Designing a nanobody against a VapC family toxin

The target was a type II toxin-antitoxin system VapC family toxin from the TACK group, possibly a single domain of it: MALILDTRFLIAHTFPPSDEGRRSIANFLSRISKEKLIIPSIVITEFMRVAGTRLGAEQARIKLKLWTARGAGVLSVDEETAFPAGELALRHKDIPIADVIIGAVAKQHKAAIITDDPHFKILNLKTVWYKRPDPISDRIEI

The binder was a nanobody, which began as: DVQLVESGGGLVQPGGSLRLSCAASESILLYEEMAWYRQGPGEQRELVAVITGRTVAAYADSVKGRFTISRDNAKNMVYLLMSNLRPEDTAVYYCNRDPVSPWGQGTQVTVSS

The site was largely helical, with hydrophobic target residues such as F15, L55 and L66 set among the charges of D19, R22, K63 and R70. Numbering is sequential along each chain, with no antibody scheme. Every structure and binding outcome here came from computation rather than experiment. Each trial made substitutions in the incumbent, the best nanobody so far, and was judged against it.

The first trial combined E to L at position 33, in CDR1, with A to L at position 58, in CDR2. Predicted binding was far weaker. E33 had formed salt bridges with target K63 and R70, while A58 had rested against target L66. The variant could not be placed reliably. Losing the acid was a plausible cause, but neither substitution was tested alone.

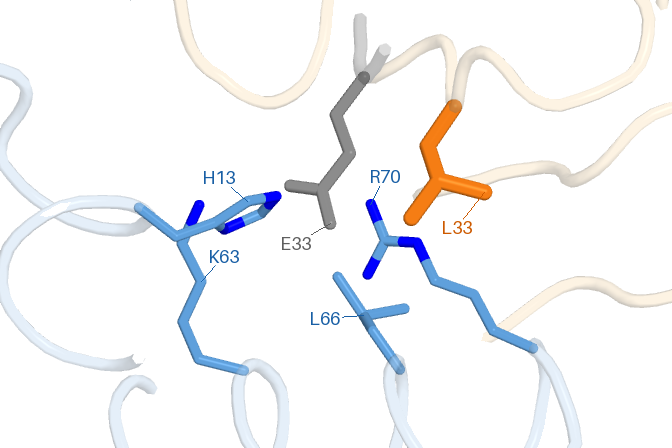
E to L at 33 near target H13, K63, L66 and R70, with the old side chain gray, the new orange and target residues blue. Each close-up shows one of several predicted models, with close polar atoms joined by dashes; the text counts only contacts that most of the models share.

Trial 2 paired V to M at position 50 with A to L at position 58, both in CDR2, for a large predicted loss. Both original residues had touched target L66. M50 now also reached target K63, and L58 added I62 and K65, but binder E32 lost its packing against target A26 and L29. The extra bulk may have shifted the nanobody.

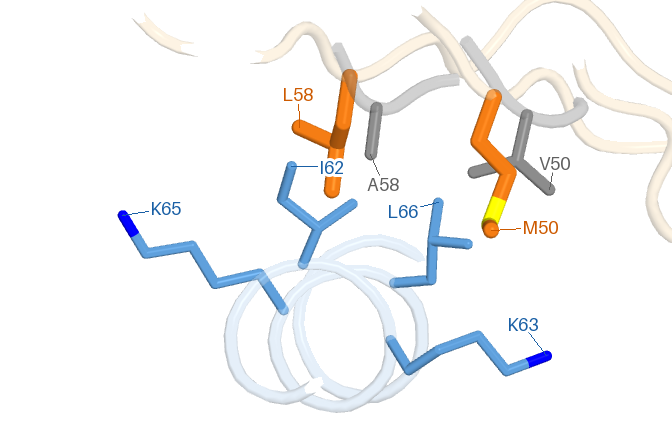
V to M at 50 and A to L at 58, with target I62, K63, K65 and L66.

Next came R to D at position 97, in CDR3, and predicted binding was greatly reduced. The arginine had bridged to target D19 and lain against target R22 despite their shared charge. No dependable model of the new complex emerged, though an acid would presumably repel D19.

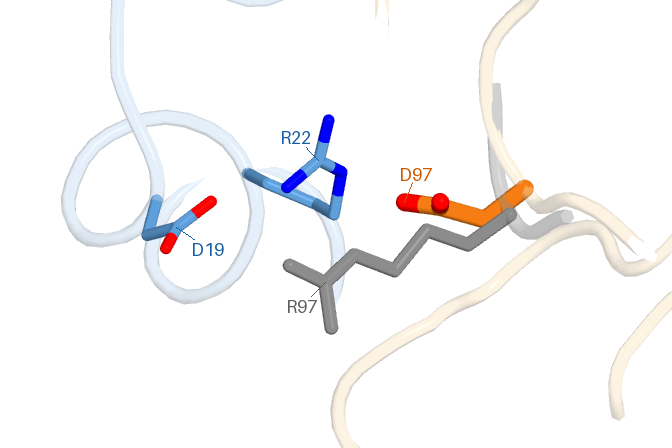
R to D at 97, with target D19 and R22.

In trial 4, D to A at position 98, also in CDR3, was predicted to be severely damaging. The aspartate had touched target P16 and paired with target R22. The variant's placement was uncertain, but alanine cannot form a salt bridge, which suggested that this one mattered.

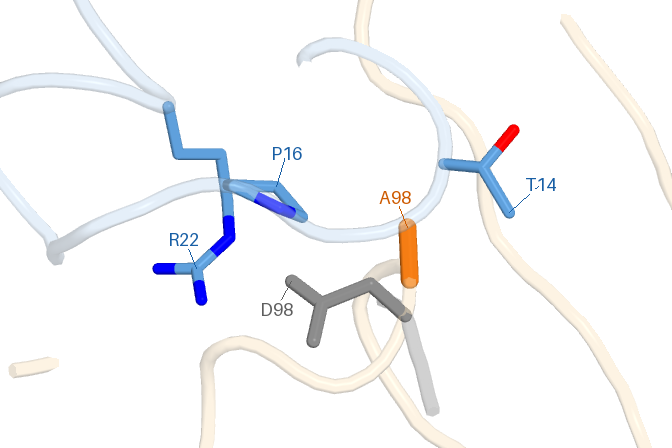
D to A at 98, overlaid on the incumbent's pose, with target T14, P16 and R22.

Trial 5 made R to Y at position 54, in CDR2, and R to E at position 97. Predicted binding was weaker. Neither residue at binder position 54 held a steady contact. E97 gained a salt bridge with target R22 but faced the like charge of D19, and binder V56 picked up target R70. Both acids tried at 97 thus hinted that pairing with D19 was preferable, although the tyrosine may have contributed here.

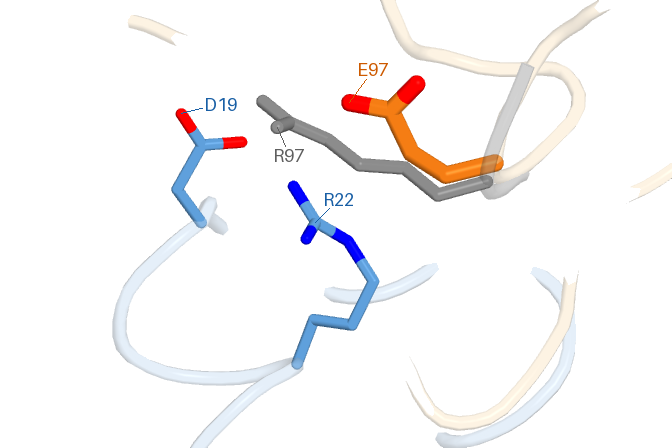
R to E at 97, with target D19 and R22.

Trial 6 tried R to N at position 54 alone. Predicted binding improved, and this became the incumbent. Neither side chain engaged the target consistently, so the contacts did not explain the gain.

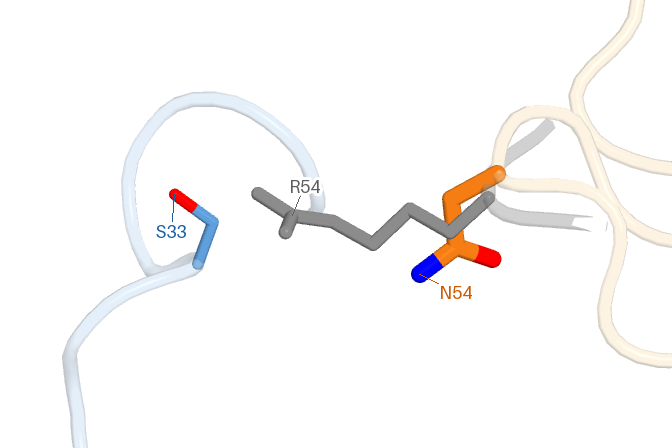
R to N at 54, with target S33.

Then E to D at position 32, in CDR1, gave stronger predicted binding and was carried forward. The shorter acid kept the hydrogen bond to target H13, the packing against A26 and L29, and the salt bridge with R70. Binder E26 also gained a salt bridge with target R23, perhaps because the loop settled differently.

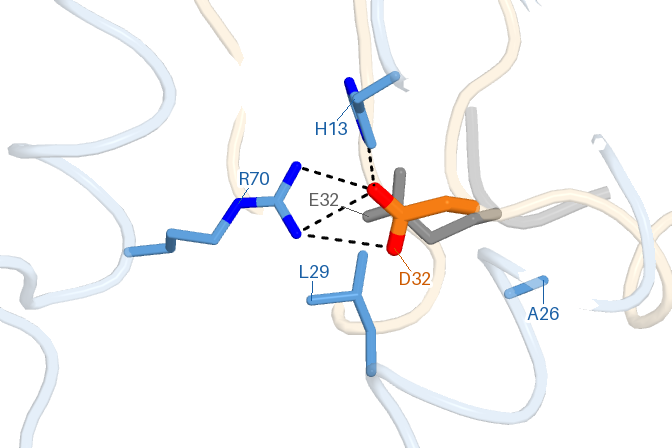
E to D at 32, with target H13, A26, L29 and R70.

Trial 8, P to V at position 99 in CDR3, brought a large predicted loss. Proline had sat against target F15 and L55, whereas valine only grazed these, T14 and K63. CDR1 found new packing but lost the contacts from binder E26, Y31 and D32 to target R23, R22 and H13, respectively. Removing the rigid proline may have changed how the nanobody sat.

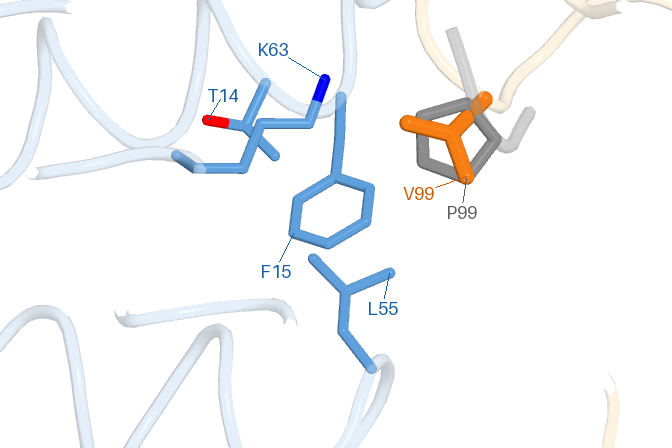
P to V at 99, with target T14, F15, L55 and K63.

Trial 9 combined G to K at position 53, in CDR2, with P to V at position 99. The pair was predicted to be advantageous, and both entered the incumbent. Glycine had made no lasting contact, but lysine hydrogen-bonded to target S30, and valine now packed against target F15 and L55 as proline had. Only the lysine distinguished this from trial 8, so its added anchor may have helped seat the valine. Whether valine itself offered anything remained unknown.

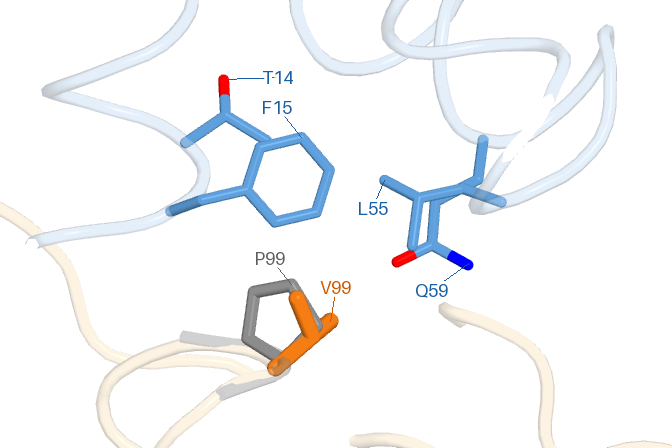
P to V at 99, with target T14, F15, L55 and Q59.

With V to F at position 100, in CDR3, predicted binding was reduced. Valine had covered target F15 and P16, and phenylalanine kept only F15. Binder D98 gained packing against target R22, but binder V99 lost target F15, suggesting that the ring crowded its neighbour.

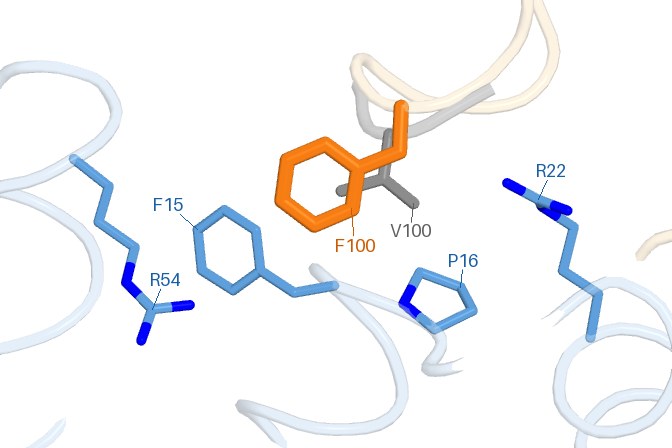
V to F at 100, with target F15, P16, R22 and R54.

Trial 11 made V to I at position 56 and A to V at position 58, both in CDR2. Predicted binding was essentially unchanged, and the incumbent stayed. Position 56 kept target A69 and R70, while 58 added target K65 to L66. Binder E33, however, lost its packing against target H13 and L66 and its bridge to R70, possibly cancelling any benefit.

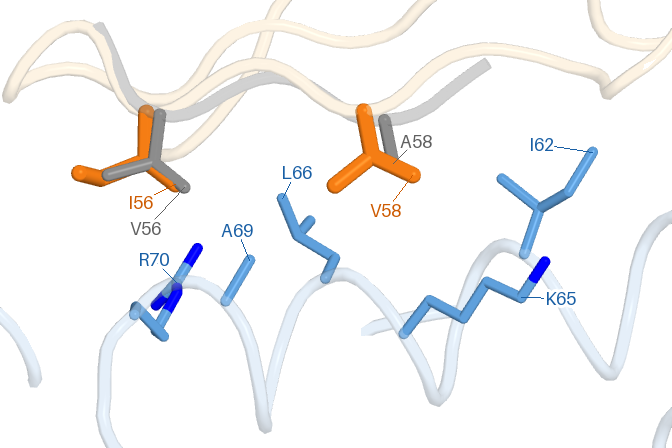
V to I at 56 and A to V at 58, with target I62, K65, L66, A69 and R70.

In trial 12, V to M at position 100 was predicted to be tolerated, without displacing the incumbent. Methionine preserved the contacts with target F15 and P16, although binder S101 lost its hydrogen bond to target R22. A flexible chain apparently fitted better than a rigid ring.

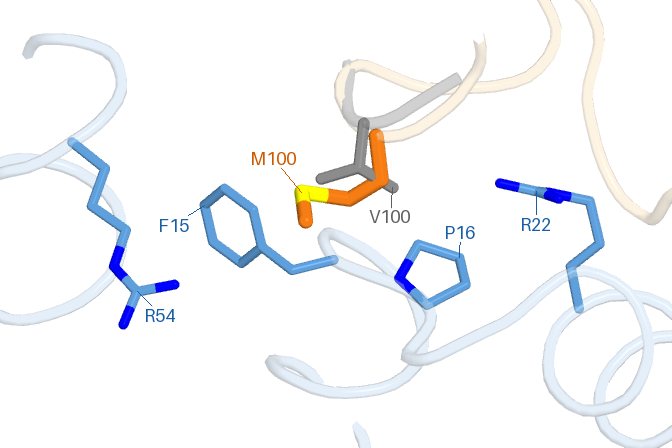
V to M at 100, with target F15, P16, R22 and R54.

Further along CDR3, S to D at position 101 weakened predicted binding. A hydrogen bond to target R22 became a salt bridge, so the contacts offered no obvious explanation. Binder D98 already paired with that arginine, and a second acid may not have repaid the cost of shedding its water.

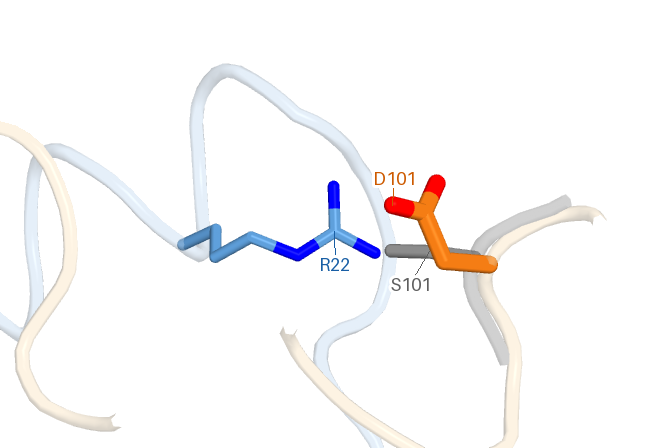
S to D at 101, with target R22.

Trial 14, V to L at position 99, was a predicted loss. Leucine held target L55 but let go of F15, while binder E33 traded packing against target L66 for a hydrogen bond to H13. The longer side chain seemed a poorer match for this hydrophobic patch.

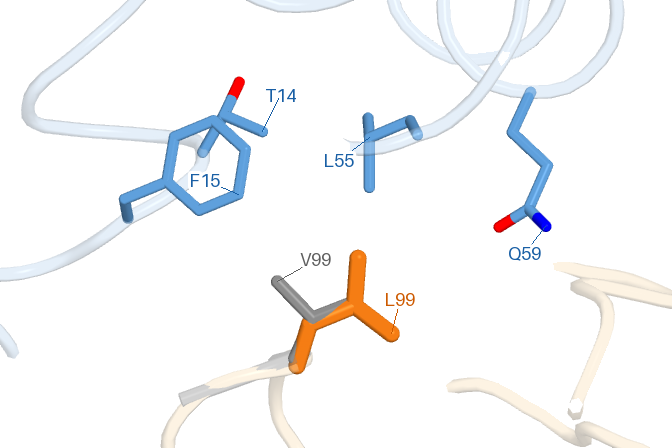
V to L at 99, with target T14, F15, L55 and Q59.

After S to W at position 101, predicted binding was much weaker. Tryptophan lay against target D19 and R22 but lacked serine's hydrogen bond to R22. Taken with the aspartate result, this suggested a preference for a small, neutral, polar side chain.

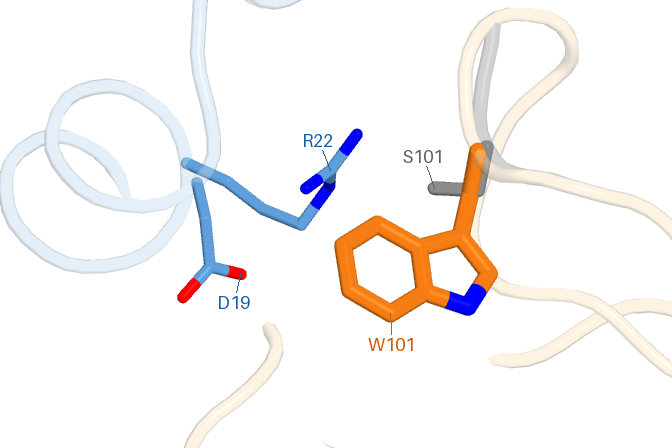
S to W at 101, with target D19 and R22.

Trial 16, Y to F at position 59 in CDR2, left predicted binding about the same and was not kept. Tyrosine had brushed target I62 and K65, and phenylalanine brushed only I62, so the hydroxyl probably contributed little.

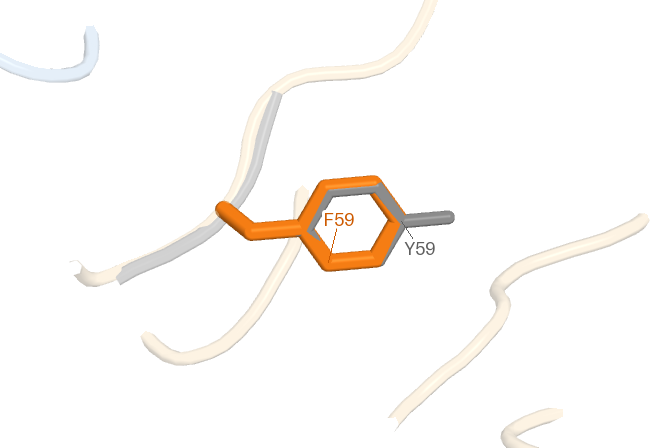
Y to F at 59, with no target residue near enough to draw.

The best design overall came from trial 9, with predicted binding far stronger than at the start. It carried E to D at position 32, G to K at position 53, R to N at position 54 and P to V at position 99: DVQLVESGGGLVQPGGSLRLSCAASESILLYDEMAWYRQGPGEQRELVAVITKNTVAAYADSVKGRFTISRDNAKNMVYLLMSNLRPEDTAVYYCNRDVVSPWGQGTQVTVSS

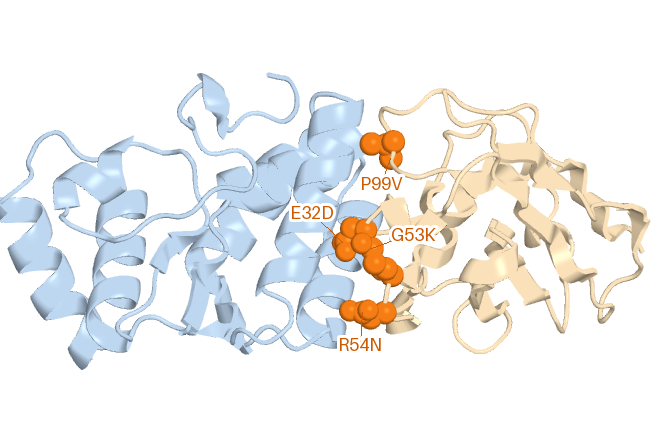
The final complex, with the target pale blue, the binder pale orange and side chains that differ from the start as orange spheres.

So what did this target want? The predictions favored matched charges: binder acids at 32 and 33 facing target R70 and, for 33, K63, an arginine at 97 facing target D19, and an aspartate at 98 facing target R22. They also favored a small hydrogen-bonding residue at binder position 101, a lysine at 53 reaching target S30 and, for unclear reasons, asparagine over arginine at binder position 54.

Against target F15, P16 and L55, the predictions favored moderately sized hydrophobic side chains: valine at 99, provided lysine was at 53, and valine or methionine at 100. Compact binder residues at 50, 52 and 58 covered target L66. The predictions argued against removing or reversing the paired charges, enlarging 50 and 58 together, or placing leucine at 99, phenylalanine at 100, or an acid or bulky ring at 101.